Researcher: The target is a LytTR family DNA-binding domain-containing protein from Paenibacillus alvei: MELNGIDANIGIVEVEKFNLLEDVLWIAVDGKLPRFYTAEKSFYQVVTMEELRIWLHPFGFRLLDRVNLVNTNKITRLDDGNRTVWFNGKHVTVSRRNLKNIQEALKKRKQ

The starting design is an 84-residue minibinder: GREEAERIVDEDEEIQRILREVASSEEEYEQAREGIIKIFAVAMQNRSESNMKRFLRVILRKFLPGRATPEQIERLVERLVESR

Modelled complex:
């Protein structure tokens, strides 16, 4: 699922293609826009977090907190004790409320 | 996409006037023009006018020269959305 996004780390406006299911590790609100984080860079796109939550749930995306999303297919390790989701050398925090949903998604992934 | 965005930006007199107001050199004008075209091409992917306006306001504020006022940003957003 390819999207054209604006490189969030800009001195000059650049539009680049990225694959939502293959490249994105997590999606977090930055200001008023969703920011899509990959292994190398991040992008903005003209969608809402609500649209993303609904549309990406069947593809294994789950809430990290009240609004932000994680691609559970990209998680390399879940540290339950520190409520930390890892993607090799990168990590994000998951809320206590959402930890179980991520645990359940990881169990289904192994099946 | 890009071609439509470029035509709208280049042919709208008010957009061009704003570009010349915010740019203090030909280099700044061309950078702003190219950036707005790219940003608008992405914004047009969404059918919702409100989503497009929100995206345009945030992104244009980040990428236009520091001389663009909130009023100039809002006028630019309204012209882009109206012209789509």
């Amino acid at each position: 699922m390819e999207l054209n996004g604006i490189d969030a780390n800009i001195g000059i406006v650049e539009v680049e293609k990225f694959n939502l299911l293959e490249d994105v590790l997590w999606i977090a609100v930055d200001g008023k826009l969703p920011r899509f984080y990959t292994a190398e860079k991040s992008f903005y796109q003209v969608v809402t977090m609500e649209e993303l939550r609904i549309w990406l749930h069947p593809f294994g995306f789950r809430l990290l907190d009240r609004v932000n999303l994680v691609n559970t297919n990209k998680i390399t390790r879940l540290d339950d004790g520190n409520r930390t989701v890892w993607f090799n050398g990168k990590h994000v925090t998951v809320s206590r409320r959402n930890l179980k949903n991520i645990q359940e998604a990881l169990k289904k992934r192994k099946q | 996409g890009r071609e439509e965005a470029e035509r709208i930006v280049d042919e709208d007199e008010e957009i061009q006037r704003i570009l010349r107001e915010v740019a203090s050199s030909e280099e700044e004008y061309e950078q702003a023009r190219e950036g707005i075209i790219k940003i608008f091409a992405v914004a047009m992917q969404n059918r919702s006018e409100s989503n497009m306006k929100r995206f345009l306001r945030v992104i244009l504020r980040k990428f236009l020269p520091g001389r663009a006022t909130p009023e100039q940003i809002e006028r630019l957003v309204e012209r882009l959305v109206e012209s789509r």

Where do they meet?

Modeller: The binder's third and fourth helices cover target Ile6, Val13, Val15, Leu33, Tyr44 and Val46, a hydrophobic patch with Lys32 and Gln45 alongside. Every structure and every gain, loss or tie here is computed, not measured. Each round is compared with the parent, the best design so far.

Researcher: We begin in helix 4 with isoleucine 59 to valine and phenylalanine 63 to isoleucine. Ile59 rests on target Leu33 and Tyr44, and Phe63 on target Val13.

Modeller: The pair scores below the parent, with no reliable placement on the target. Two smaller side chains may leave gaps, but their effects can't be separated.

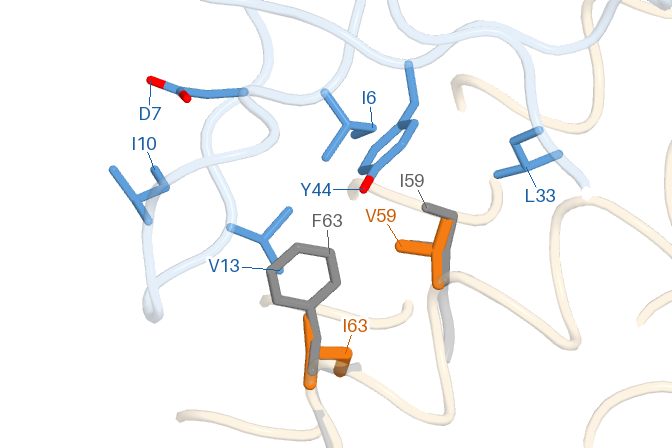
Isoleucine 59 to valine and phenylalanine 63 to isoleucine near target Val13, Leu33 and Tyr44, with old side chains gray, new ones orange and target residues blue. The close-ups each come from a single predicted structure, whose polar contacts are dashed; a bond that most other predictions lack is treated as absent in the text.

Researcher: What about alanine 43 to arginine with glutamine 45 to methionine, in helix 3? Ala43 grazes target Val46, and binder Gln45 hydrogen-bonds to the target's own Gln45.

Modeller: Predicted binding is weaker, and the docking is uncertain. Arginine may crowd the interface, or the hydrogen bond may be missed.

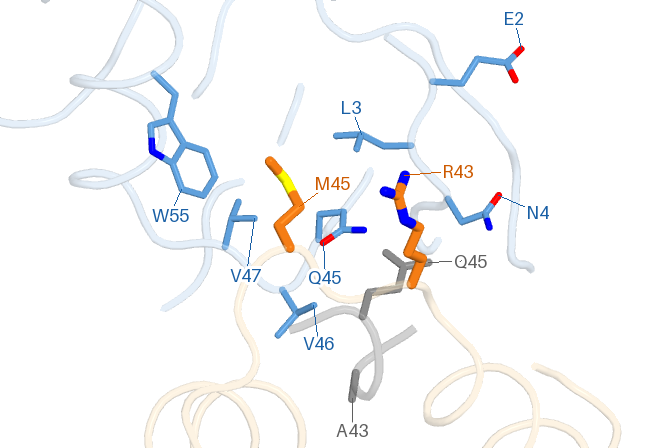
Alanine 43 to arginine and glutamine 45 to methionine, overlaid on the parent's pose near target Gln45 and Val46.

Researcher: Next, isoleucine 39 to proline and isoleucine 59 to aspartate. Ile39, in helix 3, touches target Ile6 and Val13; Ile59 touches Leu33 and Tyr44.

Modeller: This is predicted to weaken binding, and no dependable pose emerges. Proline could disrupt the helix, and aspartate would put charge against hydrophobic surface.

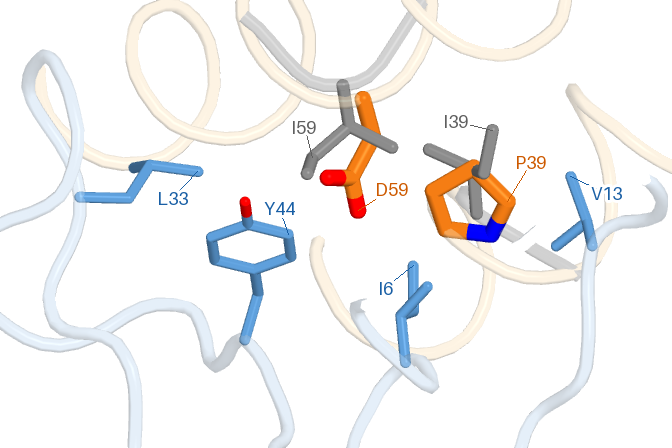
Isoleucine 39 to proline and isoleucine 59 to aspartate, overlaid on the parent's pose near target Ile6, Val13, Leu33 and Tyr44.

Researcher: And glutamine 31 to arginine? Gln31, in helix 3, only brushes target Ile12.

Modeller: It scores level with the parent, which stays. Arg31 finds no lasting partner, probably because it sits at the fringe.

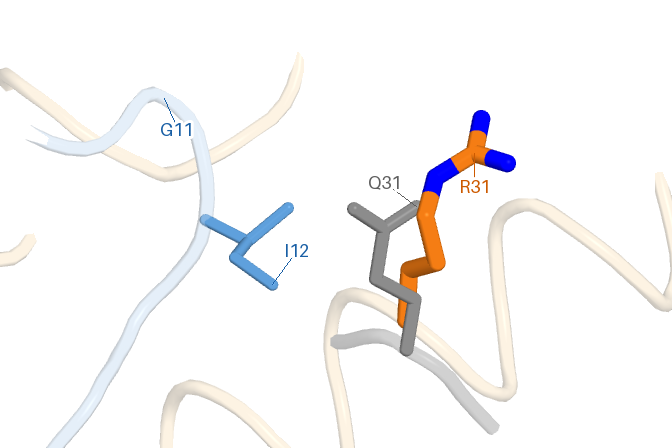
Glutamine 31 to arginine beside target Gly11 and Ile12.

Researcher: Now phenylalanine 55 to tyrosine with phenylalanine 63 to leucine. Phe55, in helix 4, nestles among target Ile6, Leu33, Tyr44, Gln45 and Val46, while Phe63 meets Val13.

Modeller: That scores below the parent and leaves the pose in doubt. Burying tyrosine's hydroxyl could be costly, though Leu63 may contribute.

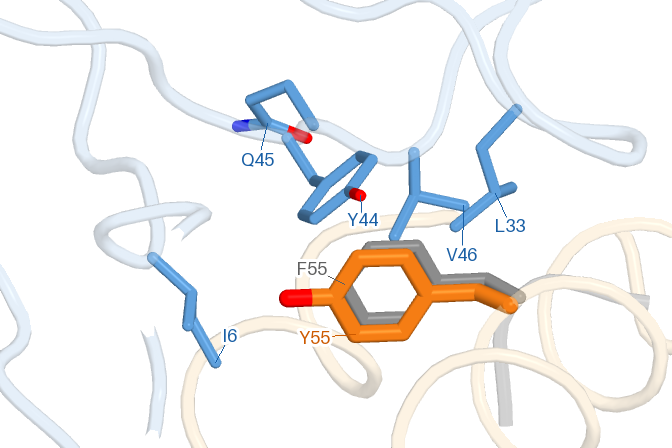
Phenylalanine 55 to tyrosine among target Ile6, Leu33, Tyr44 and Val46.

Researcher: How does valine 42 to phenylalanine fare? Val42, in helix 3, lies against target Ile6 and Val15.

Modeller: Predicted binding is about the same, so it isn't kept. The ring additionally reaches target Asn4, Gly5, Gln45 and Val46. However, binder Lys38 loses Val15, Ile39 loses Ile6, and the hydrogen bond between the glutamines goes. Gains and losses seem to cancel.

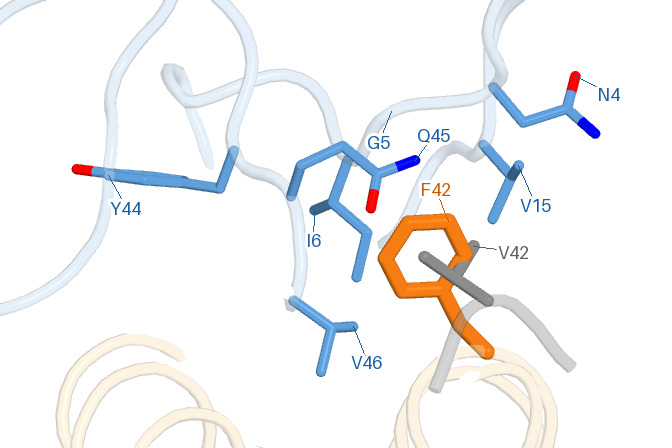
Valine 42 to phenylalanine near target Asn4, Gly5, Ile6 and Val15.

Researcher: Take glutamine 31 to asparagine with glutamine 45 to methionine. The old residues skim target Ile12 and hydrogen-bond to target Gln45, respectively.

Modeller: They score even with the parent and aren't adopted. Asn31 has no steady contact, and Met45 hardly reaches target Gln45. That hydrogen bond looks dispensable, which casts suspicion on Arg43 in the second round.

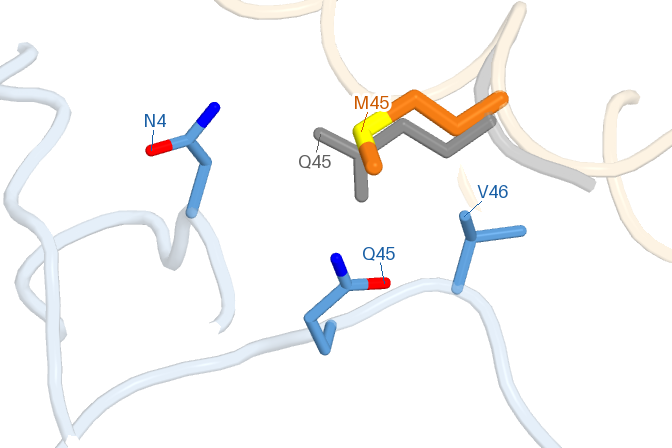
Glutamine 45 to methionine beside target Asn4, Gln45 and Val46.

Researcher: What of valine 58 to isoleucine, where helix 4 leans on target Leu33?

Modeller: Predicted binding is essentially unchanged, and the parent stands. Ile58 still meets Leu33, while binder Lys62 loses target Tyr44. The extra carbon apparently buys nothing.

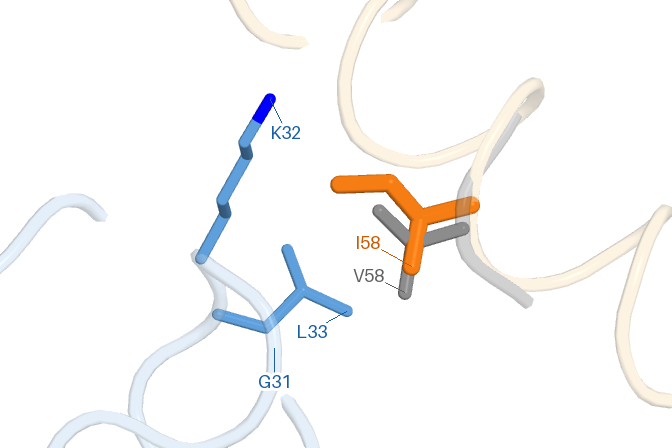
Valine 58 to isoleucine near target Lys32 and Leu33.

Researcher: And isoleucine 39 to tyrosine, replacing the side chain against target Ile6 and Val13?

Modeller: Predicted binding is weaker, with no trustworthy pose. The ring may be too bulky for this space.

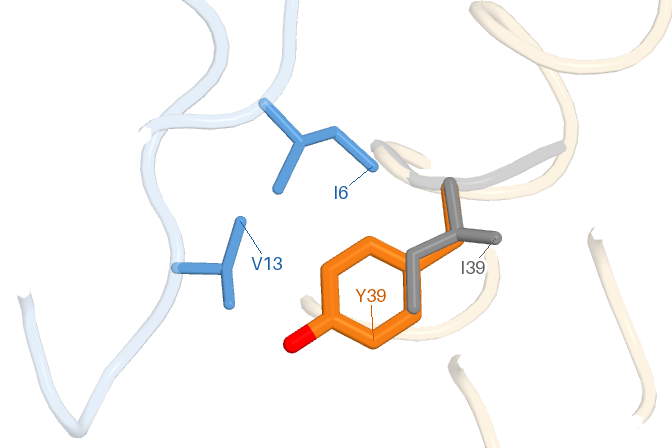
Isoleucine 39 to tyrosine beside target Ile6 and Val13.

Researcher: Next are isoleucine 59 to methionine and phenylalanine 63 to alanine, at the contacts with target Leu33 and Tyr44, and with Val13.

Modeller: The pair scores above the parent and replaces it. Met59 keeps both partners and adds target Ile6, while Ala63 scarcely touches Val13. Flexible methionine may fit deeper, and alanine may make room; neither is isolated.

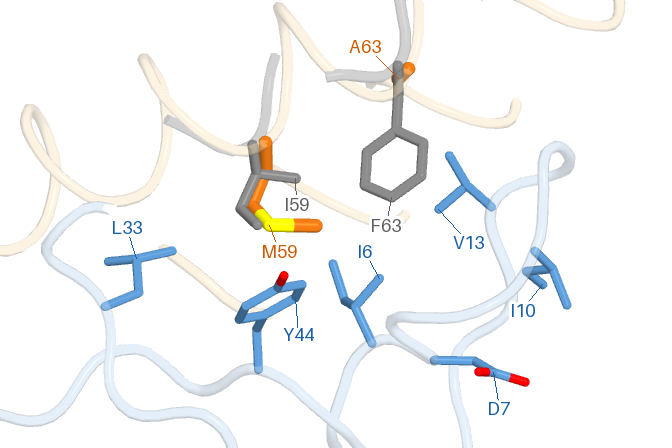
Isoleucine 59 to methionine and phenylalanine 63 to alanine near target Ile6, Val13, Leu33 and Tyr44.

Researcher: What about arginine 54 to leucine with phenylalanine 55 to glutamine? Arg54, in helix 4, lies along target Lys32, and Phe55 fills the middle of the hydrophobic patch.

Modeller: Predicted binding is much weaker, and the binder can't be placed with confidence. Swapping the central ring for a polar amide is a plausible cause, though losing arginine may matter too.

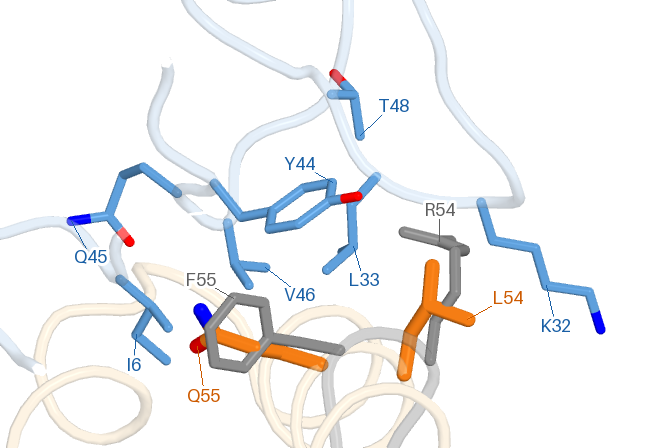
Arginine 54 to leucine and phenylalanine 55 to glutamine near target Ile6, Lys32, Leu33 and Val46.

Researcher: Then methionine 59 to lysine? Met59 contacts target Ile6, Leu33 and Tyr44.

Modeller: It scores far below the parent, without a convincing pose. Lysine is similarly long and flexible, so burying its charge is the likely problem.

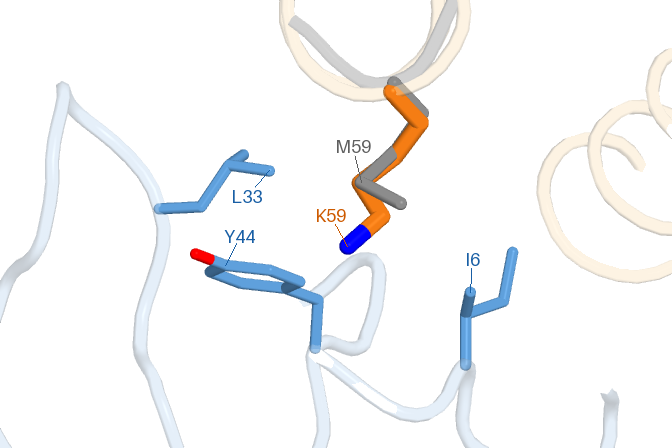
Methionine 59 to lysine, overlaid on the parent's pose near target Ile6, Leu33 and Tyr44.

Researcher: Consider glutamine 45 to glutamate, at the hydrogen bond to target Gln45.

Modeller: This substitution is predicted to strengthen binding and is carried forward. Glu45 keeps that bond and adds one to target Asn4. A carboxylate can accept hydrogen bonds from both amides, which may explain a gain where methionine offers none.

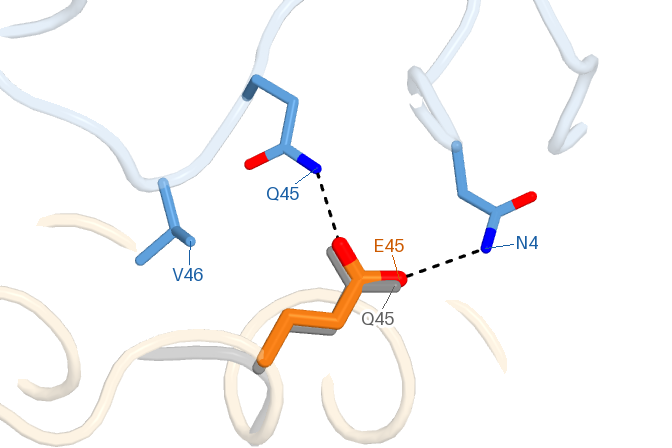
Glutamine 45 to glutamate beside target Asn4 and Gln45.

Researcher: Now asparagine 46 to phenylalanine and phenylalanine 55 to methionine. Asn46, in the loop between the helices, touches target Val46; Phe55 spans Ile6, Leu33, Tyr44, Gln45 and Val46.

Modeller: Together they score far below the parent. Phe46 touches target Gln45, Val46 and Val47, but Met55 retains only Leu33 and Val46. Binder Val42, Arg54 and Lys62 also lose their packing against Ile6, Lys32 and Tyr44, respectively. The center seems to loosen, and either substitution could be responsible.

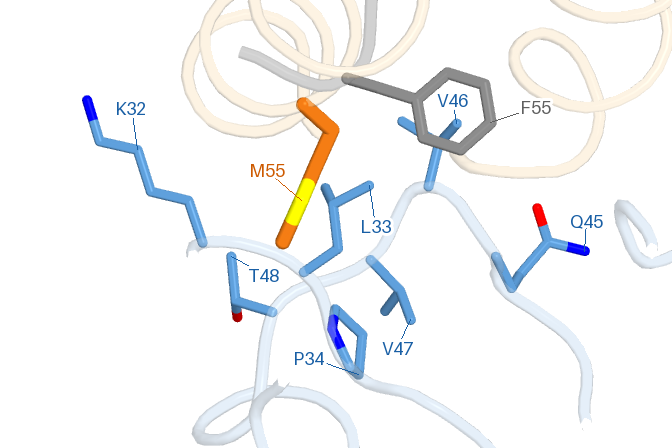
Phenylalanine 55 to methionine near target Leu33, Gln45 and Val46.

Researcher: And asparagine 46 to glycine, at that same contact with target Val46?

Modeller: Predicted binding is stronger, making this the parent. Yet Gly46 only grazes Val46, and binder Arg54 loses its hydrogen bond to the target Lys32 backbone. The contacts don't explain the gain; perhaps glycine lets the loop turn more easily.

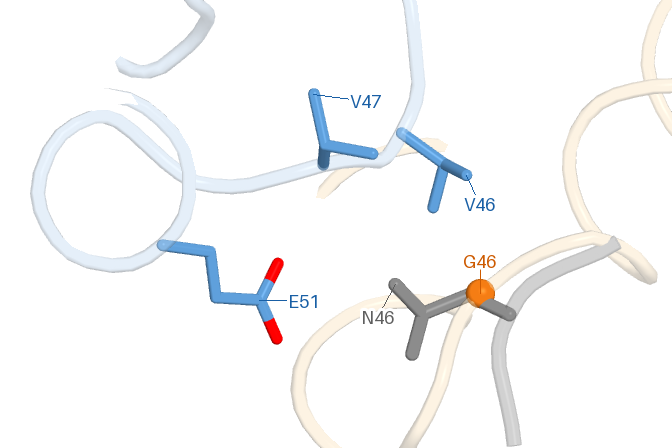
Asparagine 46 to glycine near target Val46, Val47 and Glu51.

Researcher: How about arginine 54 to tyrosine? Arg54 currently rests against target Lys32.

Modeller: It is predicted to weaken binding sharply. Tyr54 touches target Lys32 and Leu33 and hydrogen-bonds to the Lys32 backbone, so the contacts leave the drop unexplained.

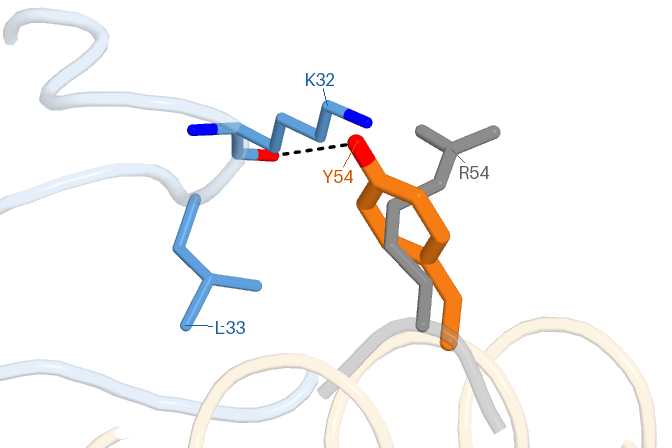
Arginine 54 to tyrosine beside target Lys32 and Leu33.

Researcher: Next, arginine 47 to methionine and methionine 52 to leucine. Arg47, in the loop, brushes target Glu51; Met52, in helix 4, brushes target Val46.

Modeller: The pair scores above the parent and is kept. Met47 settles among target Leu3, Leu20, Val47, Leu52 and Trp55, and its backbone hydrogen-bonds to that of Val46. Binder Leu52 now packs against Val46, and Val42 gains Asn4, Gly5 and a backbone hydrogen bond to target Gln45. Meanwhile Ile39 loses Ile6, Met59 loses Leu33, and Glu45 loses its earlier bond to Gln45. Filling a second hydrophobic pocket probably outweighs those losses, though the substitutions share the credit.

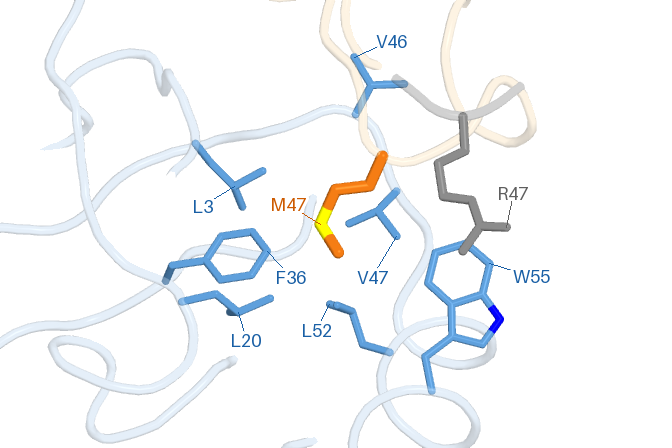
Arginine 47 to methionine, with the old binder overlaid on the new pose, near target Leu3, Leu20, Val47, Leu52 and Trp55.

Researcher: What does valine 42 to phenylalanine do in this parent? Val42 now touches target Asn4, Gly5, Ile6 and Val15, with that backbone bond to Gln45.

Modeller: Predicted binding is far weaker, and no clear pose results. The same substitution is neutral in the starting design, so the closer fit here may leave no room for a ring.

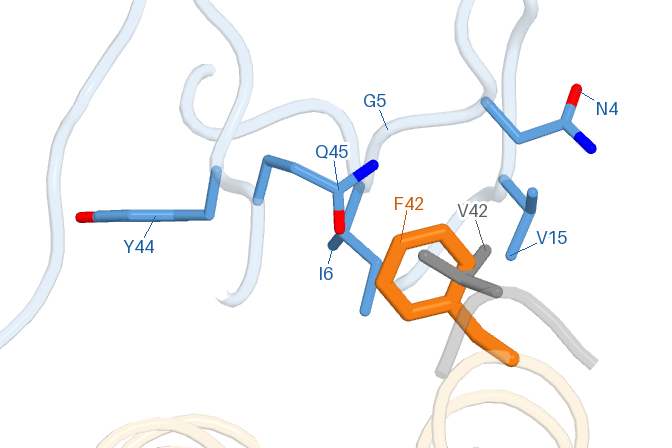
Valine 42 to phenylalanine near target Asn4, Gly5, Ile6, Val15 and Gln45.

Researcher: Which design comes out best overall?

Modeller: The one carrying Glu45, Gly46, Met47, Leu52, Met59 and Ala63. It scores far above the start, with a confidently predicted interface: GREEAERIVDEDEEIQRILREVASSEEEYEQAREGIIKIFAVAMEGMSESNLKRFLRVMLRKALPGRATPEQIERLVERLVESR

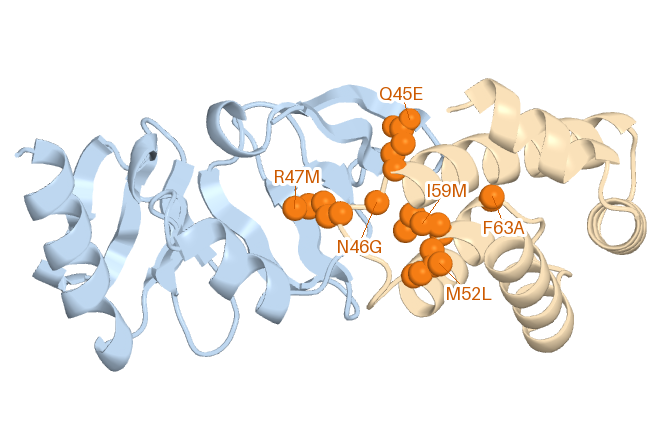
The final complex, with the target pale blue, the binder pale orange and side chains that differ from the start as orange spheres.

Researcher: So what does this target want from a binder?

Modeller: The predictions favor a hydrophobic center: binder Phe55 against target Ile6, Leu33, Tyr44 and Val46, flanked by compact Ile39 and Val42, with Val58 on Leu33. They favor methionine at 59 paired with alanine at 63. In the loop they favor glycine at 46, then methionine at 47 in the pocket by target Trp55, paired with leucine at 52.

Polar residues suit the rim. Binder Glu45 hydrogen-bonds to target Asn4, Lys38 forms a salt bridge with Glu14, Ser48 and Ser50 bond to Glu51, and Lys62 bonds to the Asp7 and Ile10 backbone, though only position 45 among these is varied. Arg54 is worth keeping.

They disfavor charge at 59, tyrosine at 39 or 54, and phenylalanine at 42 once the fit is close. Every variant lacking Phe55 also scores below its parent, although each carries a second substitution.